Editing a minibinder against an Arm DNA-binding domain-containing protein

The binder covered a surface made of a long helix and the neighboring strands and loops of its target, an Arm DNA-binding domain-containing protein from Bacteroidales. The 69-residue minibinder had three helices, the first of which made most of the contact.

Target sequence: MATIKVKFRASSVEMKEGSLYYQVIHNRLARQVHTGYKLFPSEWDAGISEIVMDSGTEGGRRNYLLSVKTALAENLSRLRSIIAQQGCF

Starting binder sequence: QEEEEEEEEEEKFLNFLVRIMLSLTKDIVAQLAAARGMSREEAFREFRDEQAKYDPELAEAFIREMEAQ

The predicted pose of the binder on its target:
Amino acid sequence: MATIKVKFRASSVEMKEGSLYYQVIHNRLARQVHTGYKLFPSEWDAGISEIVMDSGTEGGRRNYLLSVKTALAENLSRLRSIIAQQGCF
Amino acid sequence: QEEEEEEEEEEKFLNFLVRIMLSLTKDIVAQLAAARGMSREEAFREFRDEQAKYDPELAEAFIREMEAQ
């Protein structure tokens, strides 16, 4: 059965947002399905694989991060469901 | 023979992920468009380009299958 993790890749360009993606692993094979969502490194906690907001995150940025958090949870649940149904391929 | 089995397994995994992406793309693009305040066309292009940057083989296979739909 394949496993899936949410991962963050920082930009090589300083002060530029990095990318969120799903890593799908089956046996020795790994592939990436990208989300299009962008975060600054300070907005991601790799230790718990979650979006974080500090006291400096305001208004529009906060709403964006909440939207991304909700979308990640929904898509991850759906991806895991599909994998459970089609894990043998 | 062992090399052929590995190539077949890799192809099956690639095709599996293409099917997953086909099933999810409309929702992912809609979510991205809403979250970033852009058109769905712009969101799809960004989704496509990001995928191609990091896994071009999967991106190419996905696009080919989508155009065949």

Nothing was tested at the bench, so all structures and effects on binding are model predictions. Each step edited the best binder so far, called the template, and was compared with it.

Step 1. Gln51, in the binder's second helix, hydrogen-bonded to the backbone of target Gln32 and His34. Changing it to Tyr was predicted to diminish binding. The ring lay against target Val33 and His34 and kept only the His34 bond, suggesting that the strand's edge preferred an amide, which can both donate and accept.

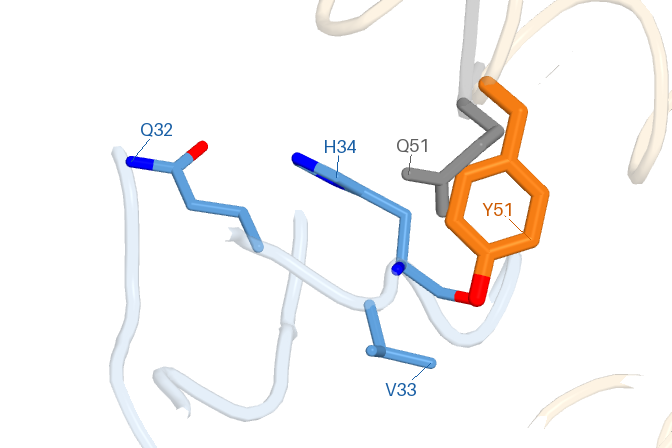
Gln51 to Tyr beside target Gln32, Val33 and His34, with the old side chain gray, the new one orange and target residues blue. The close-ups each come from a single predicted structure, whose polar contacts are dashed; a bond that most other predictions lack is treated as absent in the text.

Step 2. The edit Glu9 to His replaced a first-helix residue that hydrogen-bonded to target Asn27. Predicted affinity hardly moved, and the template stayed. His9 only grazed target Leu29, so the lost bond apparently mattered little.

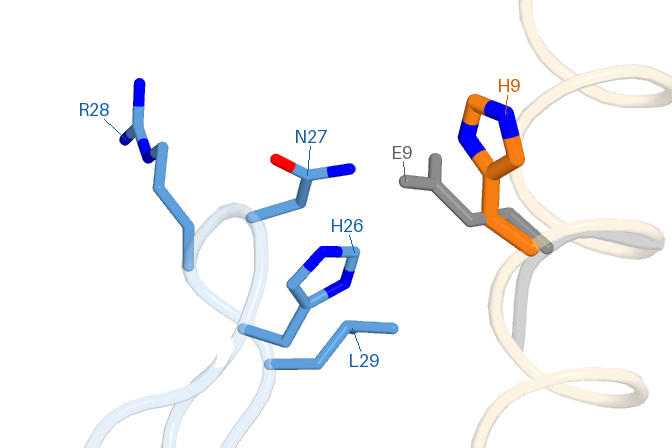
Glu9 to His near target His26, Asn27, Arg28 and Leu29.

Step 3. Gln31 to Ser, Phe47 to Asn and Glu57 to Lys came together. On the target, the glutamine had touched Ala71 and bonded to Asn75, the phenylalanine had met His34, and the glutamate had paired with Arg31. The set was computed to be neutral and was not kept. Ser31 scarcely reached the target and Lys57 put a like charge near its Arg31, but new bonds from Asn47 and Asp55 to the target backbone may have compensated.

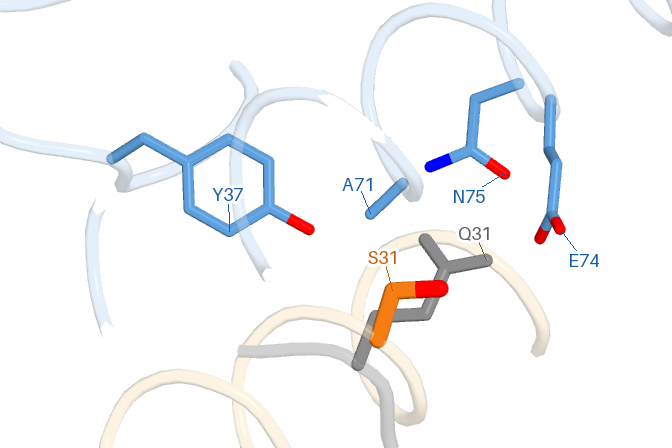
Gln31 to Ser near target Tyr37, Ala71 and Asn75.

Step 4. Phe16, which rested against target Ile83, Gln86 and Phe89, was changed to Met. This brought a predicted gain, and Met16 entered the template. It held only Ile83 in this model, while binder Gln31 picked up target Tyr37. A flexible side chain may have let the helix settle, though the contacts offered no clear explanation.

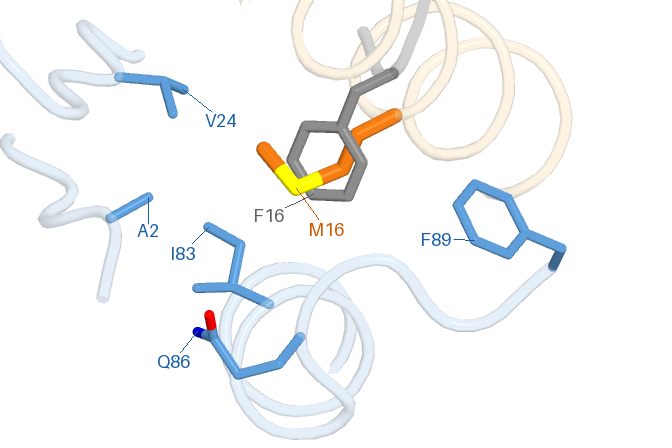
Phe16 to Met near target Ile83, Gln86 and Phe89.

Step 5. Tyr54 to Arg replaced a second-helix ring lying against target Arg9 and His34. Predicted affinity fell. Arg54 lost His34 and set its positive charge beside Arg9, where repulsion was the likely cost.

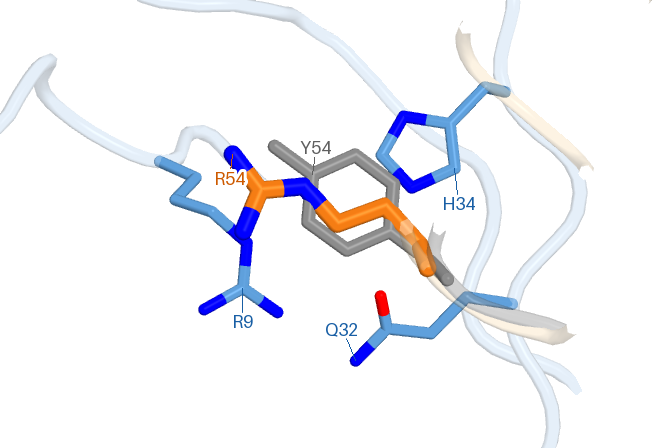
Tyr54 to Arg beside target Arg9 and His34.

Step 6. This step combined Ser23 to Glu, Gln51 to Thr and Asp55 to Tyr. Ser23 had shared a backbone hydrogen bond with target Arg78, Gln51 had bonded to the target strand, and Asp55 had formed a salt bridge with target Arg31. The result was a large predicted loss. The binder could not be placed reliably, leaving no new contacts to interpret and no single edit to blame.

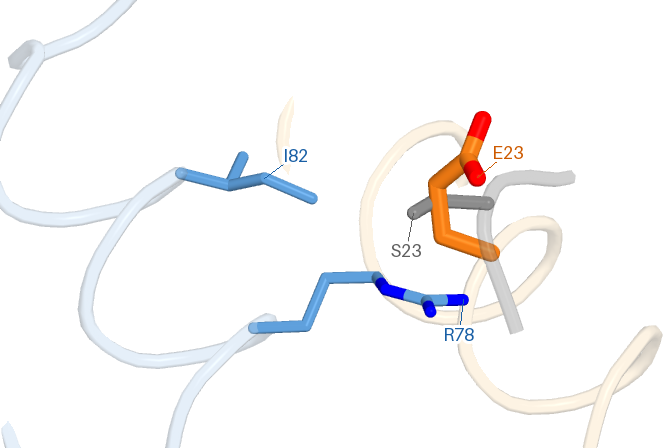
Ser23 to Glu near target Arg78 and Ile82, with the variant laid onto the earlier design's pose.

Step 7. Thr25 to Glu, Ile28 to Leu and Leu32 to Ile altered the first helix. Thr25 had no lasting partner, whereas Ile28 touched target Thr35 and Tyr37, and Leu32 touched target Gly36 and Tyr37. Together the edits were predicted to destabilize the complex. Glu25 found no partner either, and both Leu28 and Ile32 lost Tyr37, suggesting that branching mattered even at equal size.

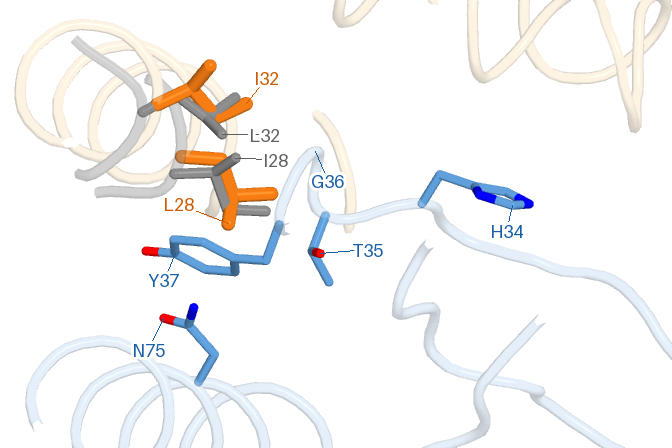
Ile28 to Leu and Leu32 to Ile near target Thr35, Gly36 and Tyr37.

Step 8. Gln51, with its bonds to the backbone of target Gln32 and His34, was changed to Phe. Predicted affinity fell sharply. Phe51 leaned on target Val33 but, lacking a polar group, kept neither bond, which may explain why it fared worse than Tyr had.

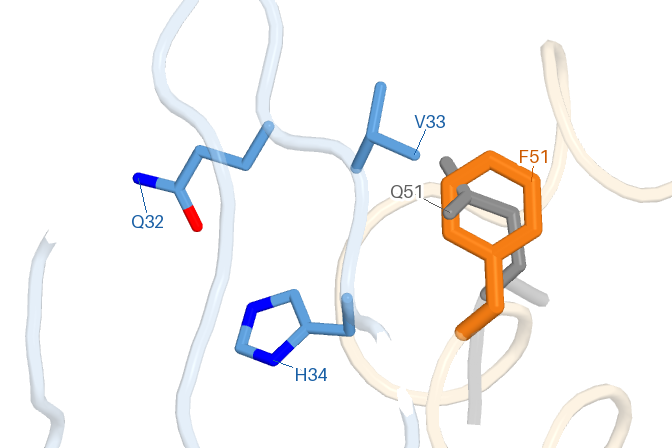
Gln51 to Phe beside target Gln32, Val33 and His34.

Step 9. The edits were Leu17 to Phe, Leu24 to Arg and Phe47 to Met. On the target, Leu17 had touched Val24 and Arg31, Leu24 had touched Asn75, Arg78 and Leu79, and Phe47 had brushed His34 and Thr35. The combination was computed to be unfavorable. The binder shifted, with Phe17 reaching target Ile4, Leu79 and Ile83, and Met47 staying marginal. Arg24 bonded to target Asn75 but approached target Arg78, which lost its links to binder Ser23 and Asp27. Both bulk and charge could have contributed.

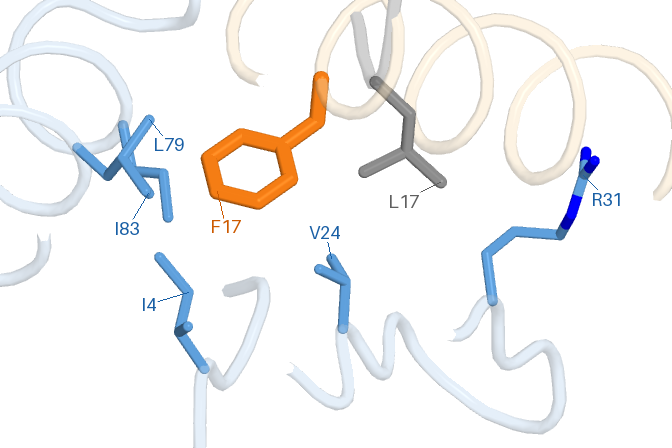
Leu17 to Phe among target Ile4, Val24, Arg31, Leu79 and Ile83.

Step 10. Leu32 to Phe enlarged a side chain that met target Gly36 and Tyr37. It was predicted to diminish binding greatly. Phe32 kept only Gly36, and binder Ile28 also lost Tyr37. As with Ile, a different shape seemed to fit this loop poorly.

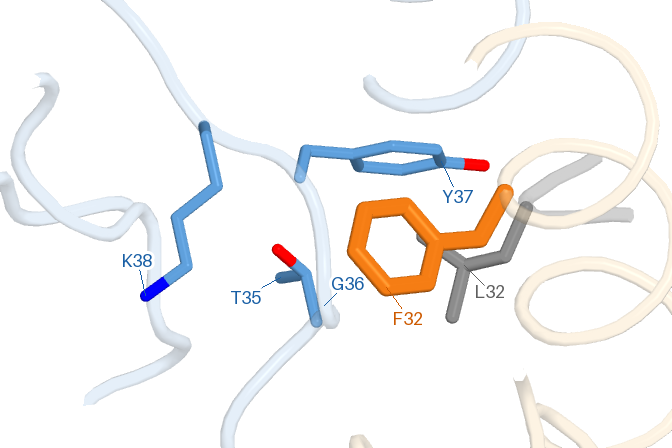
Leu32 to Phe beside target Gly36 and Tyr37.

Step 11. Arg19, a first-helix residue without a regular target partner, was changed to Ala. Predicted affinity was essentially unchanged, as was the template. Ala19 just skimmed target Ile82 and Gln86, consistent with a position on the rim.

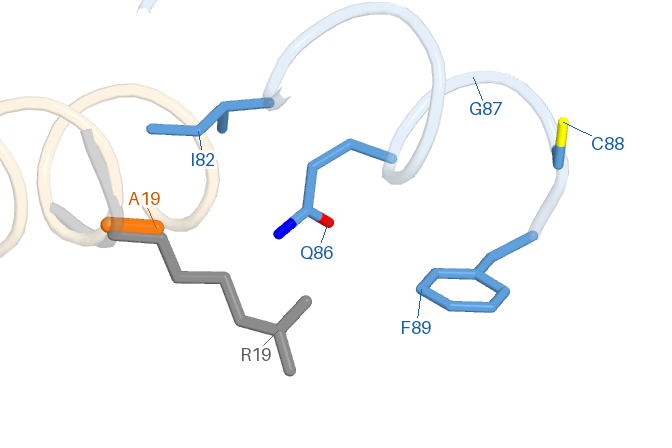
Arg19 to Ala near target Ile82 and Gln86.

Step 12. Leu24 to Val shortened a residue set against Asn75, Arg78 and Leu79 of the target helix. A predicted loss followed. Val24 no longer reached Asn75, and binder Met16 and Ile28 lost contacts, although Gln31 and Arg36 gained some. The shorter side chain probably filled the site less well.

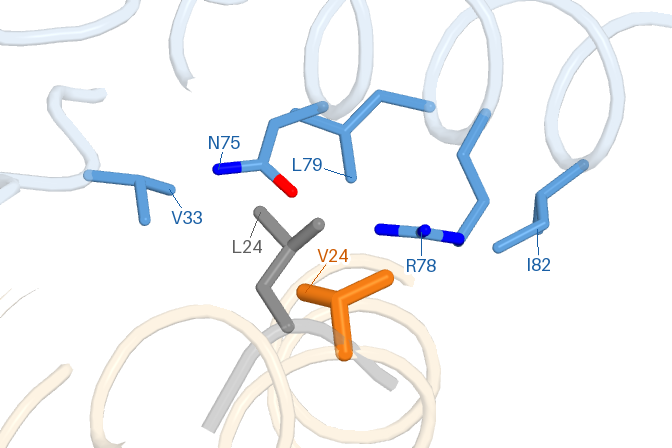
Leu24 to Val near target Asn75, Arg78 and Leu79.

Step 13. Leu17 to Phe was now tried alone, where the leucine touched target Val24 and Arg31. It was computed to be highly unfavorable. The ring kept both partners and added target Val33, but binder Ser23 and Gln51 each lost a hydrogen bond, and Ile28 lost target Tyr37. Extra bulk here seemed to displace the binder, as it may have in step 9.

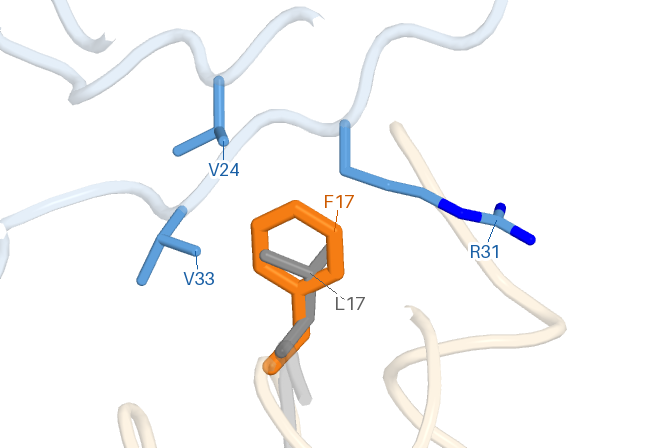
Leu17 to Phe beside target Val24, Arg31 and Val33.

Step 14. Glu10 to Phe, Phe13 to Ile and Gln51 to Ser were made together. Glu10 had touched target Leu29, Phe13 had nestled among target Val24, His26, Leu29, Ala30 and Arg31, and Gln51 had bonded to the target strand. Predicted affinity dropped steeply. Phe10 added target Arg31, but Ile13 and Ser51 made only faint contact. Shrinking these well-connected residues was the likely cause, though their shares were unknown.

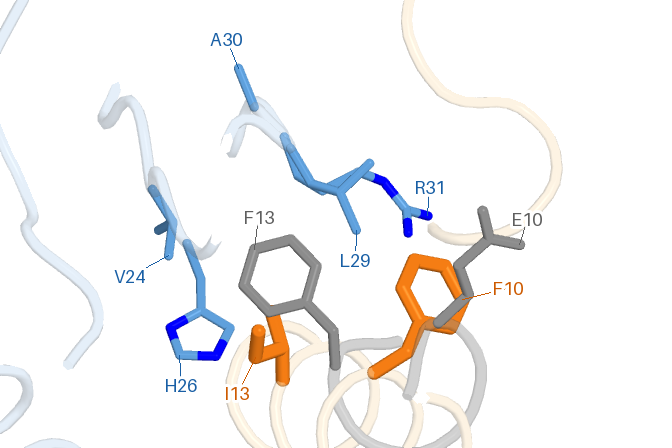
Phe13 to Ile and Glu10 to Phe near target Val24, His26, Leu29 and Arg31.

Step 15. Lys12, which only brushed target Phe89, was changed to Arg. The edit was predicted to boost binding strongly and joined the template. Arg12 settled against Phe89, and binder Glu9 gained target Leu29. The flat guanidinium group probably offered that residue a broader surface than lysine could.

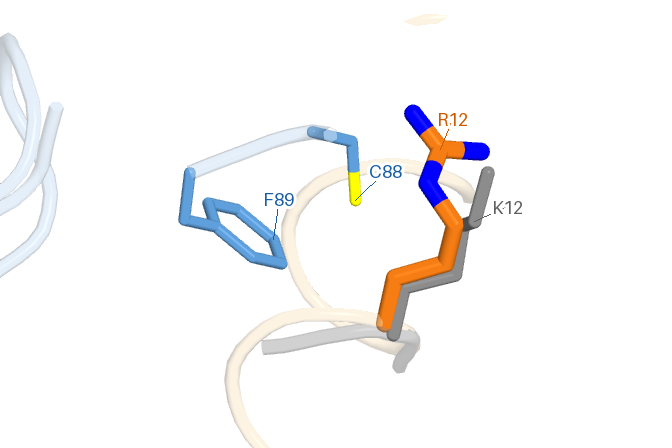
Lys12 to Arg beside target Cys88 and Phe89.

Step 16. Met16, by now touching target Ile83, Gln86 and Phe89, was returned to Phe. This gave a large predicted loss. The ring kept the same partners and new hydrogen bonds appeared elsewhere, but binder Ile20, Leu24 and Ile28 lost target Leu79, Asn75 and Thr35, respectively. With these neighbors, the rigid ring may have seated the helix less well.

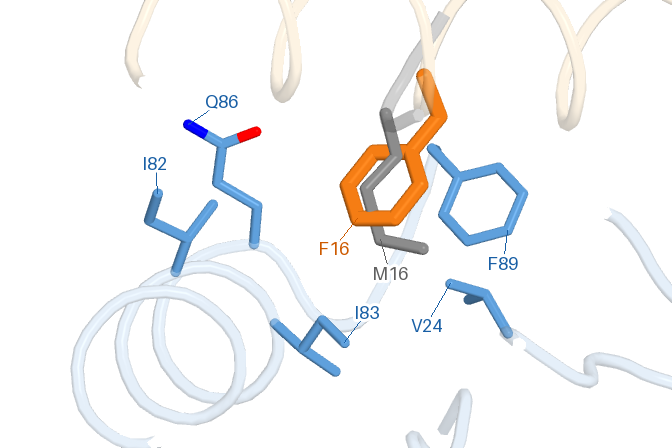
Met16 to Phe near target Ile83, Gln86 and Phe89.

Step 17. Met16 to Phe was combined with Ile20 to Leu and Gln31 to Phe. On the target, Met16 had touched Ile83, Gln86 and Phe89, Ile20 had touched Leu79 and Ile82, and Gln31 had touched Tyr37. The set was predicted to stabilize the complex, and all three edits entered the template. Phe16 added target Ile82, Leu20 added target Val24, and Phe31 spread across target Tyr37, Tyr64, Ser67, Val68 and Ala71. Since Phe16 alone had been unfavorable, one or both companions presumably offset or relieved its cost by covering more nonpolar surface.

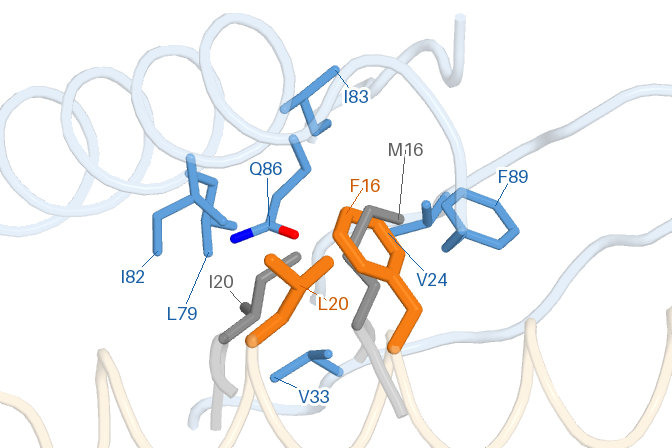
Met16 to Phe and Ile20 to Leu near target Val24, Leu79, Ile82, Ile83 and Phe89.

Step 18. This step made Arg12 to Ala, Phe13 to Asp and Leu32 to Met. Arg12 had lain against target Phe89 and bonded to its backbone, Phe13 had filled the site around target Val24 and His26, and Leu32 had met target Gly36 and Tyr37. The edits were predicted to destabilize the complex severely. Ala12 lost contact, Asp13 offered only a hydrogen bond to His26, and Met32 hardly reached the loop. Any of these losses of packing could have mattered.

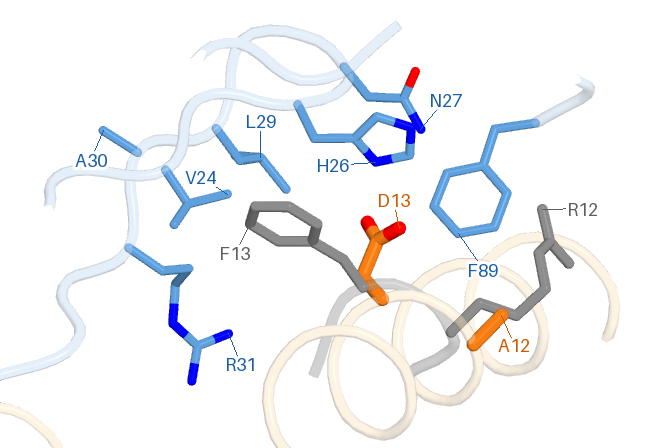
Phe13 to Asp and Arg12 to Ala near target Val24, His26 and Phe89.

Step 19. Arg36 to Ser replaced a residue that bonded to the backbone of target Gly36 and lay against target Lys38. No real change in binding was predicted, and the template kept Arg36. Ser36 made no lasting contact, so relief of repulsion from Lys38 may have balanced the lost bond.

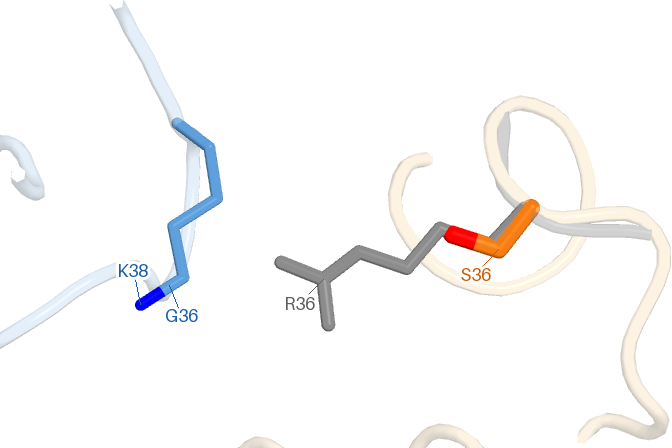
Arg36 to Ser near target Gly36 and Lys38.

The best design was that of step 17, with a confidently modelled interface and a large predicted gain over the start. It carried Lys12 to Arg, Ile20 to Leu and Gln31 to Phe, while position 16 had returned to Phe.

Final binder sequence: QEEEEEEEEEERFLNFLVRLMLSLTKDIVAFLAAARGMSREEAFREFRDEQAKYDPELAEAFIREMEAQ

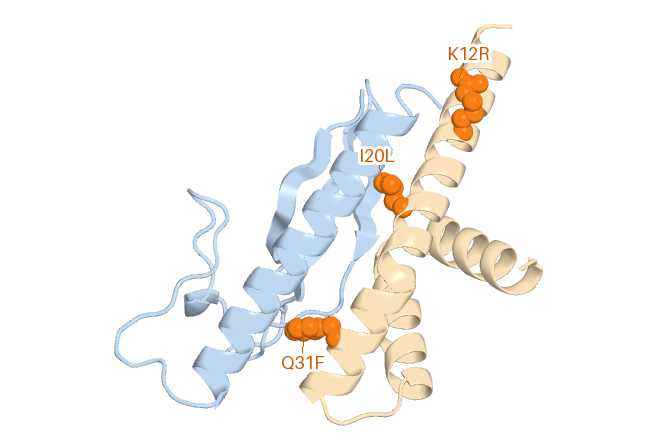
The final complex, with the target pale blue, the binder pale orange and side chains differing from the start as orange spheres.

For this target, the predictions favored a closely fitted, largely nonpolar first helix. They favored Arg at binder position 12 against target Phe89, and Leu at 17, 24 and 32. Phe13 and Ile28 also appeared important, though they were replaced only alongside other edits. Leu20 and Phe31 were favored as a set with Phe16; without them, position 16 preferred Met.

In the second helix, the predictions favored Gln51 for bonding to the target strand and Tyr54 beside target Arg9. Acidic residues at binder positions 27, 55 and 57 complemented target Arg78 and Arg31, although their individual value was not established. Binder positions 9, 19 and 36 tolerated the edits tried. The predictions argued against aromatic rings at binder positions 17, 32 and 51, a shorter side chain at 24, and a positive charge at 54.